A tryptophan set in a helix, beside strands and charged loops, was the most distinctive residue of the site on the target, a DUF6894 domain-containing protein from Methylobacterium. The binder was an antibody Fv, numbered sequentially along each chain. Nothing was measured in the laboratory: every structure and outcome was a computed prediction.

Target sequence: MPVERYRFHCTDGEHAVIDRTGRWVRNPELIWSHAERVAREVMDSCGSQLDWSEWIVDIHDSKGRRAGMLNFTDVRDERQAA

Starting design: VH: EVQLVESGGGLVKPGGSLKLSCTASGFTFSNYYMSWVRQTPEKRLEWVAFINSINGSTYYPDTVKGRFTISRDNAENTLYLQMSSLKSEDTAIYYCAREKNGRYFYWGLGTTLTVSS VL: DIQMTQSPSSLSASLGGRVTITCKASQDIRKNLAWYQHKPGKGPRLLIHYASRLQPGIPSRFSGSGSGRDYSFSISNLEPEDVATYYCLQQLEQYSFGAGTKLELK

The two are predicted to dock like this:
Amino acid sequence: MPVERYRFHCTDGEHAVIDRTGRWVRNPELIWSHAERVAREVMDSCGSQLDWSEWIVDIHDSKGRRAGMLNFTDVRDERQAA
Amino acid sequence: EVQLVESGGGLVKPGGSLKLSCTASGFTFSNYYMSWVRQTPEKRLEWVAFINSINGSTYYPDTVKGRFTISRDNAENTLYLQMSSLKSEDTAIYYCAREKNGRYFYWGLGTTLTVSS
Amino acid sequence: DIQMTQSPSSLSASLGGRVTITCKASQDIRKNLAWYQHKPGKGPRLLIHYASRLQPGIPSRFSGSGSGRDYSFSISNLEPEDVATYYCLQQLEQYSFGAGTKLELK
């Protein structure tokens, strides 16, 4: 399978953590596990108590097209009221 | 207050060209991905152009690729859509839309393009 | 290209009632689906994102659900202000809108 370089940018629309390096992925299904890891690393490094509800991992393929979007809230349990 | 105001619509003959503008205010324009989305006379919504805020990459659906060019001027808080080789199928209301990474949170009021003989 | 099939194309329902609109994607879109309300003379209004996440300021009588290829949107306790056309949008890969559903009150 051809290997493709994906970018995993994180943003809330006002601020961004830009993925300047990218990640080479052979199996496109692995982009989701990489996105989860990226989201966790951002939350861990910037403070788990911050409001992450507007943050996403914005996944771009090698041509800069959106290949997926992962909400940070799907990586963290924000359903504490339920 | 977030505002997006489109302008530049009008009547154009097939094969003609037109440039739309969208002036943004009430937010940090340079931080946002922007798109143009059109509503056809049949009331269908169609995405026609995208520009990201990170590296300025653009992309388009095949229906307009090669004929439409999206661009932005972050210093002037303005988004543009340069359209050429216009067809009757391009007749629509054109909206600029602020995309917050996969979500179109705010849309403009629209500007109408009519392509007719 | 991901195609979105939205049903029905139109609905007529009574005040206080409940309606459901569906969208089916041509492939798994991993909940990358939003629902918009569009009234003439205005830009579309985001109601729900990521299949089920209600946008702040939107009444809880609007709801969404689904996963994979199959998604639903519902309005309960219909009010006159709900008269509009509703669209789904997938954003997994580029952007595709459903054809829309026109909601009218009896």

The starting design, which had no reliable pose, was the first working design. The first candidate put arginine in place of heavy-chain Glu99 and lysine in place of light-chain Arg53. With these swaps, predicted binding was reduced. No dependable pose emerged to explain why.

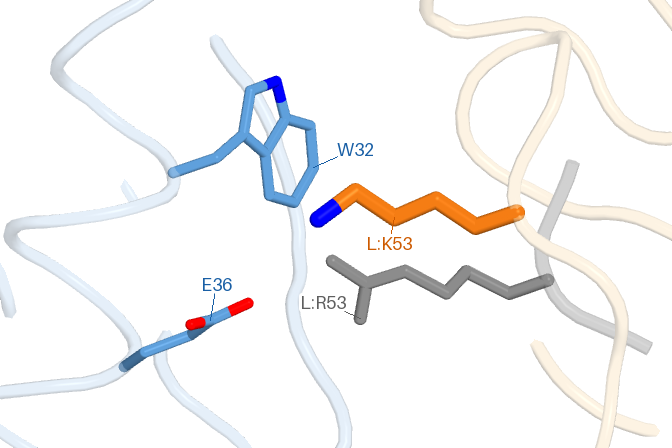
Lysine in place of light-chain Arg53 near target Trp32 and Glu36, with the old binder overlaid on the new pose (old side chain gray, new orange, target blue). Throughout, dashed lines are the polar contacts of just the one model drawn; a bond that most other predictions lack is treated as absent in the text.

The second candidate put leucine in place of heavy-chain Tyr32 and Gly102, phenylalanine in place of heavy-chain Asn101, and tyrosine in place of light-chain Arg30. Relative to the working design, the modelled interaction was weaker. The pose remained uncertain, leaving no contacts to interpret.

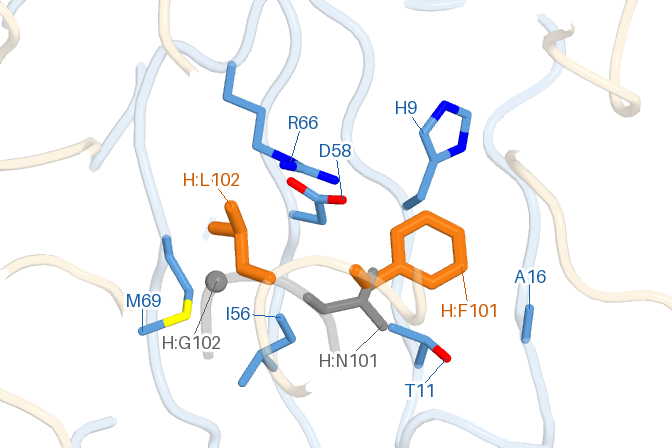
Phenylalanine and leucine in place of heavy-chain Asn101 and Gly102, near target Thr11, Ile56 and Met69.

Next came aspartate in place of heavy-chain Asn55 (CDR-H2) and glutamate in place of light-chain Gln94 (CDR-L3), neither previously with a defined contact. Predicted recognition was better, and this became the working design. Light-chain Glu94 formed a salt bridge with target Arg65, whereas heavy-chain Asp55 made no steady contact. Charge pairing may have helped settle the pose.

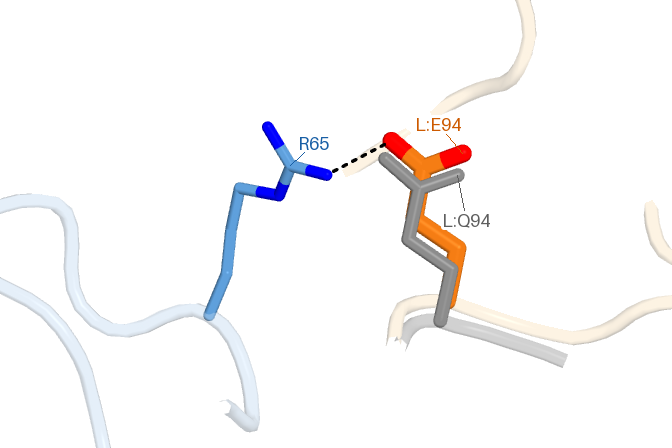
Glutamate in place of light-chain Gln94, beside target Arg65.

The fourth candidate put isoleucine in place of light-chain Leu92, which lay against target Trp32, and tyrosine in place of light-chain Glu93, which paired with target Arg65. It showed greatly improved predicted binding and was carried forward. The isoleucine met target Ala67. The tyrosine packed against target Asp61, Arg65 and Ala67, while its backbone hydrogen-bonded to that of target Arg66. Light-chain Lys31 and Asn32 also gained bonds to target Asp74 and Met69, respectively. Broader packing and backbone pairing probably outweighed the lost salt bridge.

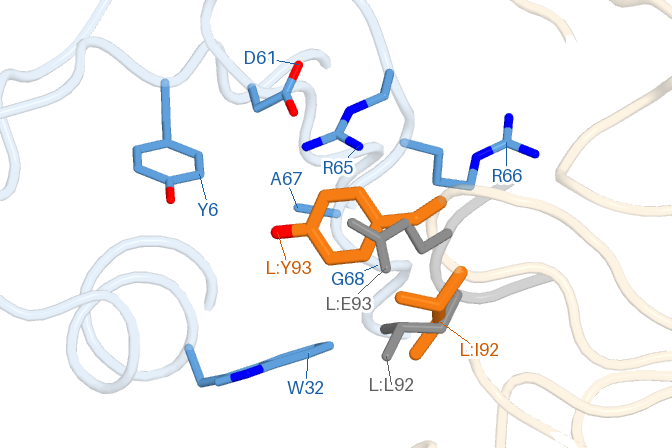
Isoleucine and tyrosine in place of light-chain Leu92 and Glu93, with target Trp32, Asp61 and Arg65 to Gly68.

Aspartate was then tried in place of heavy-chain Tyr59, which rested on target Arg65, with leucine in place of light-chain Arg30, which rested on target Trp32. The computed change was a large decrease in binding. The pose became unreliable, perhaps because both swaps removed flat groups suited to arginine–aromatic packing.

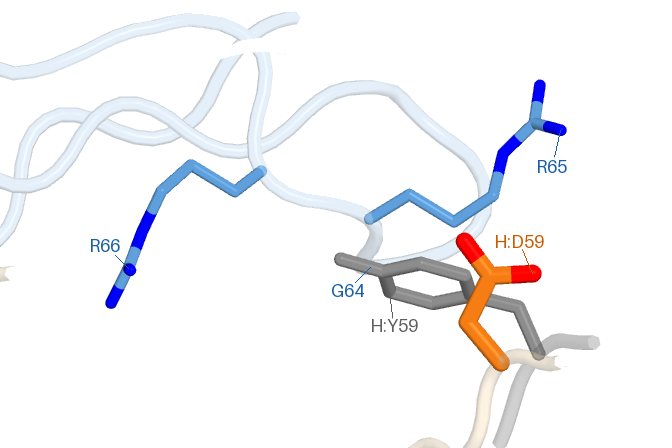
Aspartate in place of heavy-chain Tyr59, near target Gly64, Arg65 and Arg66.

The sixth candidate put phenylalanine in place of heavy-chain Tyr104, which had no steady contact, and leucine in place of light-chain Arg53, which bonded to target Glu54 and the Ser53 backbone. The pair appeared to help predicted binding and was kept. The phenylalanine made no steady contact and the leucine only grazed target Asn71, but heavy-chain Lys100 gained a salt bridge with target Glu14. Any benefit was probably indirect.

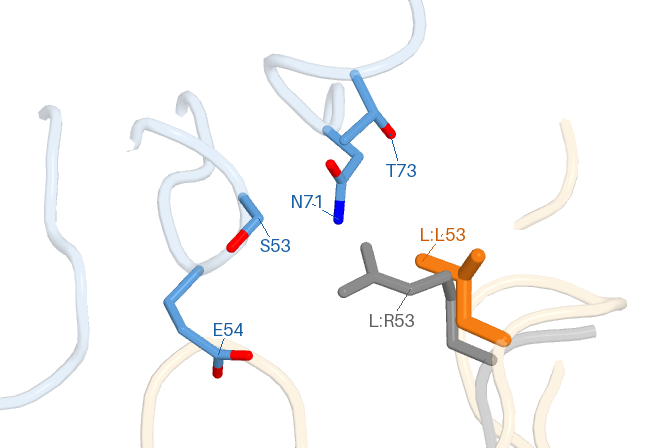
Leucine in place of light-chain Arg53, with target Ser53, Glu54, Asn71 and Thr73.

Glutamine in place of heavy-chain Tyr59, the partner of target Arg65, came with threonine in place of light-chain Tyr50. The latter tyrosine covered target Leu70, Asn71 and Asp74, hydrogen-bonding to the last two. With both applied, expected binding was sharply reduced. The glutamine still met target Arg65 and bonded to the Arg66 backbone, but the threonine reached only target Asn71. It was probably too short to replace a ring that both packed and bonded.

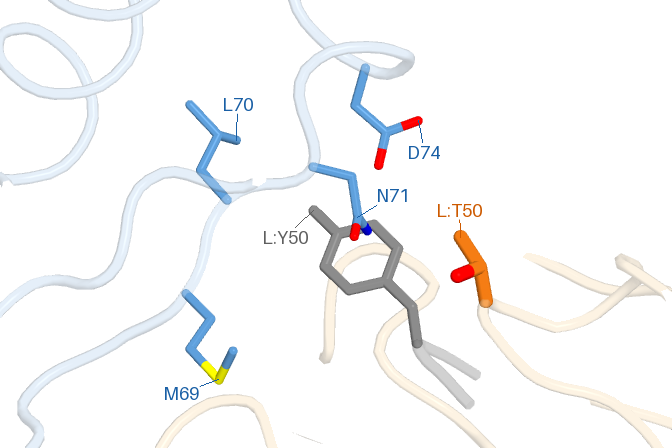
Threonine in place of light-chain Tyr50, with target Met69, Leu70, Asn71 and Asp74.

The eighth candidate put lysine in place of heavy-chain Tyr32, which brushed target Gly13 and Glu14, and valine in place of heavy-chain Asn101, which hydrogen-bonded to the backbone of target Asp12 and Glu54. The modelled interaction was weaker than the working design's. The lysine found no steady partner. The valine still packed against target Asp12 and Ile56, but without an amide it lost both bonds, a plausible cost.

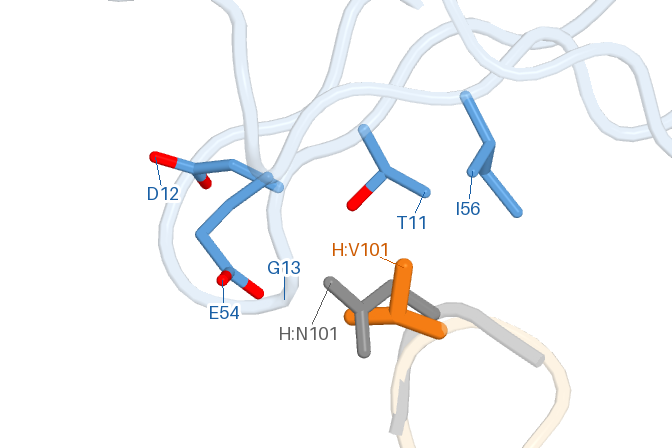
Valine in place of heavy-chain Asn101, among target Asp12, Gly13, Glu54 and Ile56.

Phenylalanine in place of heavy-chain Tyr33, which hydrogen-bonded to target Asp58 and His60, was combined with arginine in place of heavy-chain Tyr59, which lay on target Arg65. Predicted recognition was far poorer. The pose shifted, leaving the phenylalanine against target Thr11 and the new arginine near target Arg66. Both the missing hydroxyl and charge repulsion could have contributed.

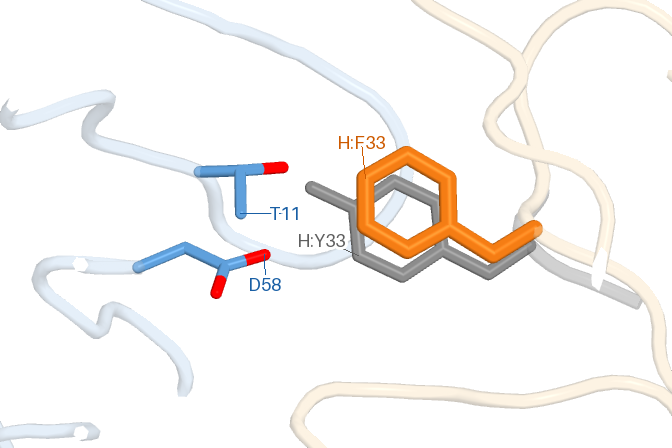
Phenylalanine in place of heavy-chain Tyr33 near target Thr11 and Asp58, with the old binder overlaid on the new pose.

The tenth candidate carried four heavy-chain swaps: isoleucine in place of Asn31, leucine in place of Tyr32, tryptophan in place of Tyr59 and threonine in place of Phe105. Of these, only Tyr59 had substantial contact, with target Arg65. The variant showed improved predicted binding and became the working design. Only the tryptophan touched the target steadily, again at Arg65. Its larger ring may have suited the arginine better, although no swap was tested alone.

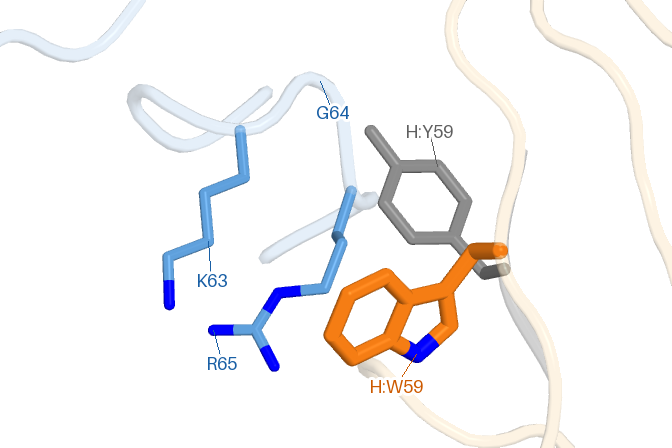
Tryptophan in place of heavy-chain Tyr59, with target Lys63, Gly64 and Arg65.

Lysine was next put in place of heavy-chain Asn101, which nestled among target Thr11, Asp12, Gly13 and Ile56, and glutamine in place of light-chain Arg30, the neighbour of target Trp32. The result was a large decrease in computed binding. In a shifted pose, the lysine reached target Ser53 and Glu54 instead, and the glutamine scarcely met target Trp32. The lysine was perhaps too long for the asparagine's niche.

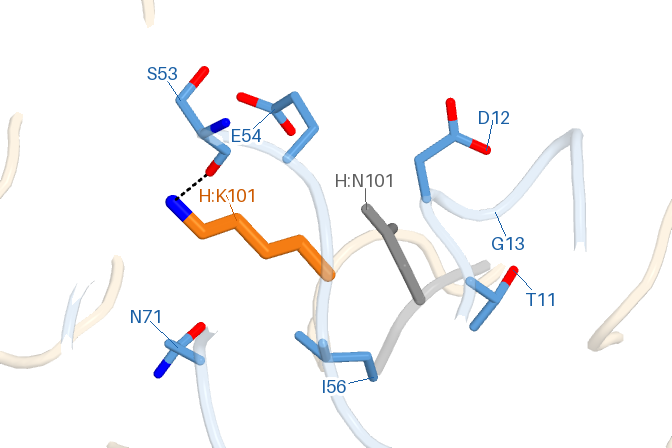
Lysine in place of heavy-chain Asn101, with target Thr11 to Gly13, Ser53, Glu54 and Ile56.

The twelfth candidate put tyrosine in place of heavy-chain Trp59, on target Arg65, and phenylalanine in place of the backbone-bonding heavy-chain Asn101. These appeared to hurt predicted binding badly. The tyrosine bonded to the backbone of target Gly64 and Arg65. The phenylalanine kept the asparagine's packing partners and added target Met69, but made no hydrogen bonds, and the pose moved. Extra nonpolar contact seemingly could not replace polar anchoring.

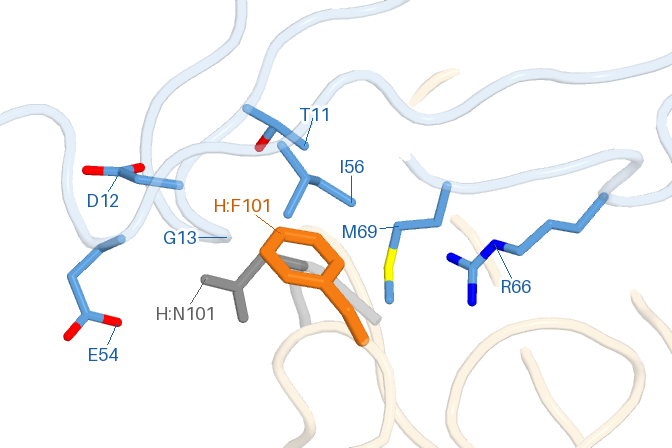
Phenylalanine in place of heavy-chain Asn101, with target Thr11 to Gly13, Glu54, Ile56 and Met69.

Proline in place of heavy-chain Glu99 and tryptophan in place of heavy-chain Arg103 altered CDR-H3 residues that formed salt bridges with target Arg66 and Glu54, respectively. With these swaps, expected binding was reduced. The proline made no steady contact and the tryptophan lay against target Met69, which probably did not repay two lost charge pairs.

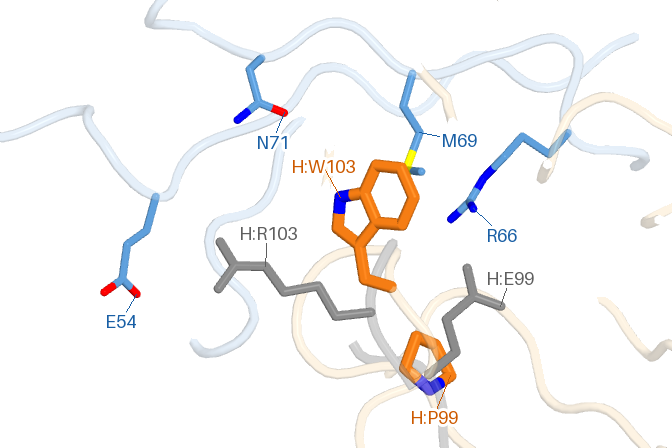
Proline and tryptophan in place of heavy-chain Glu99 and Arg103, with target Glu54, Arg66 and Met69.

The fourteenth candidate put phenylalanine in place of heavy-chain Leu32, which had no steady contact, and glycine in place of heavy-chain Asp55, which skimmed target Gly64. The modelled interaction was weaker. Neither new residue engaged the target, yet heavy-chain Tyr33 lost its bonds to target Asp58 and His60, suggesting an indirect effect on loop shape.

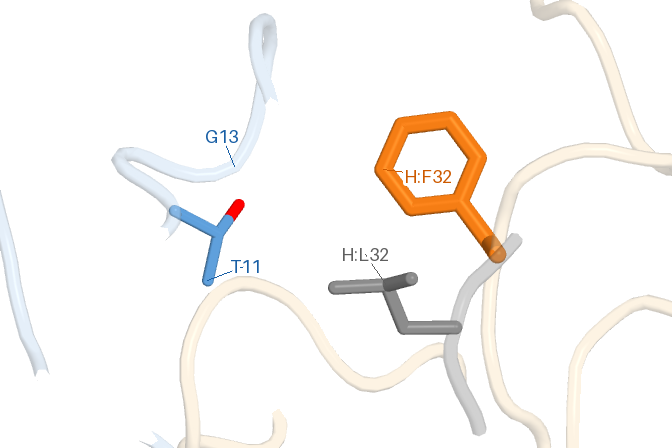
Phenylalanine in place of heavy-chain Leu32, near target Thr11 and Gly13.

Serine in place of light-chain Asn32, which packed against target Met69 and bonded to its backbone, accompanied phenylalanine in place of light-chain Leu53, which grazed target Asn71 and Thr73. Predicted recognition was much poorer. The serine hardly reached target Met69, and the phenylalanine only brushed target Thr73. The shorter serine probably could not span the gap to the backbone.

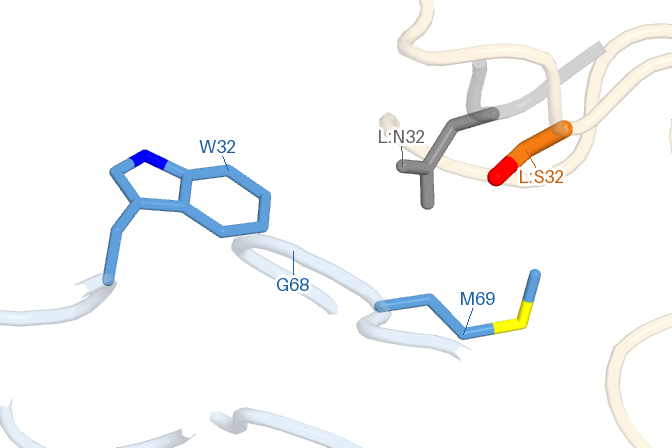
Serine in place of light-chain Asn32, with target Trp32, Gly68 and Met69.

The sixteenth candidate put tyrosine in place of light-chain Arg30, against target Trp32, and threonine in place of light-chain Pro56, marginally touching target Glu54. It showed essentially unchanged predicted binding and was not adopted. The threonine made no steady contact. The tyrosine kept the packing against target Trp32 and hydrogen-bonded to target Glu29, so a ring apparently could stand in for arginine.

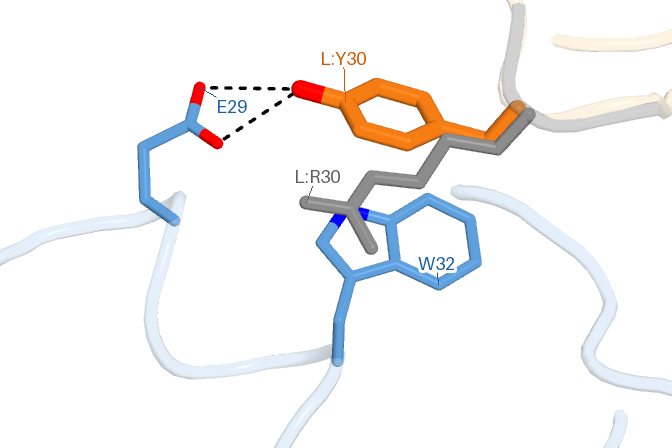
Tyrosine in place of light-chain Arg30, with target Glu29 and Trp32.

Another candidate restored four starting residues: asparagine in place of heavy-chain Ile31, tyrosine in place of heavy-chain Leu32 and Trp59, and arginine in place of light-chain Leu53. Only the tryptophan, on target Arg65, had made more than a marginal contact. Computed binding showed a large decrease. Heavy-chain Tyr59 packed against target Gly64 and Arg65, and light-chain Arg53 bonded to target Thr73. However, heavy-chain Lys100 and Asn101 lost their respective bonds to target Glu14 and Asp12, so the replaced residues may have helped position CDR-H3.

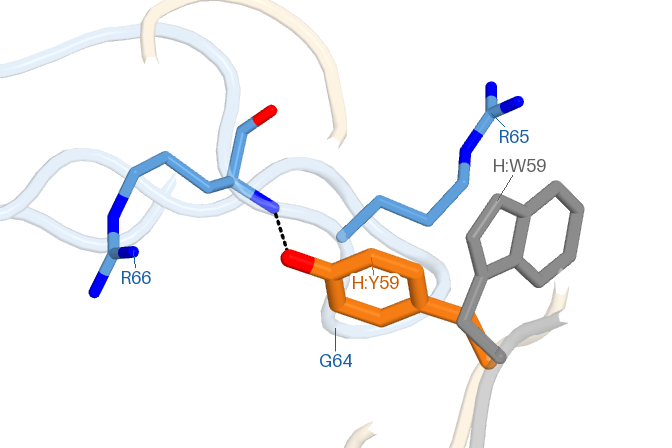
Tyrosine in place of heavy-chain Trp59, with target Gly64, Arg65 and Arg66.

The eighteenth candidate put asparagine in place of light-chain Arg30, on target Trp32, and glycine in place of light-chain Asn32, bonded to the target Met69 backbone. The pair appeared to hurt predicted binding. The new asparagine still met target Trp32, but the glycine, like serine earlier, lost the backbone bond, making it the likelier cause.

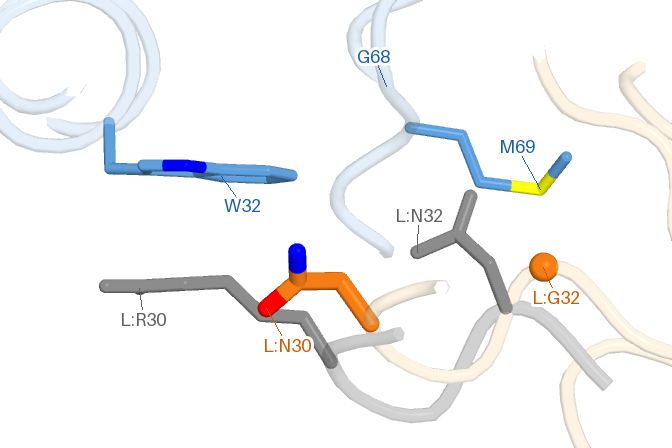
Asparagine and glycine in place of light-chain Arg30 and Asn32, with target Trp32, Gly68 and Met69.

The tenth candidate was the best overall, with a confidently modelled interface and far better predicted binding than the start. It retained the swaps of the third, fourth and sixth candidates alongside its own.

Final design: VH: EVQLVESGGGLVKPGGSLKLSCTASGFTFSILYMSWVRQTPEKRLEWVAFINSIDGSTWYPDTVKGRFTISRDNAENTLYLQMSSLKSEDTAIYYCAREKNGRFTYWGLGTTLTVSS VL: DIQMTQSPSSLSASLGGRVTITCKASQDIRKNLAWYQHKPGKGPRLLIHYASLLQPGIPSRFSGSGSGRDYSFSISNLEPEDVATYYCLQQIYEYSFGAGTKLELK

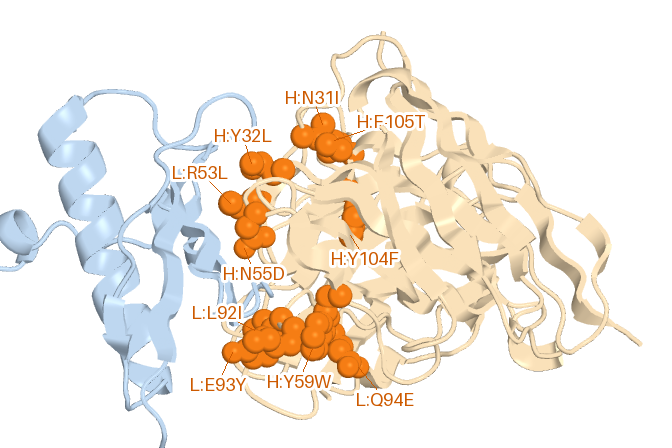
The whole final complex, with the target pale blue, the binder pale orange and side chains differing from the start as orange spheres.

Because swaps always came in groups, each preference remained an inference. The predictions favored aromatic rings around target Arg65, supplied by heavy-chain Trp59 and light-chain Tyr93. They favored tyrosines able to both pack and hydrogen-bond: heavy-chain Tyr33 at target Asp58 and His60, and light-chain Tyr50 at target Leu70, Asn71 and Asp74. Compact amides suited the exposed target backbone, with heavy-chain Asn101 at Asp12 and Glu54, and light-chain Asn32 at Met69.

Complementary charges completed the modelled interface. Heavy-chain Glu99, Lys100 and Arg103 paired with target Arg66, Glu14 and Glu54, respectively, and light-chain Lys31 with target Asp74. Target Trp32 accepted either arginine or tyrosine at light-chain position 30. The predictions disfavored nonaromatic residues at heavy-chain position 59, nonpolar or long side chains at heavy-chain position 101, smaller ones at light-chain positions 32 and 50, and loss of the heavy-chain Tyr33 hydroxyl or the CDR-H3 salt bridges.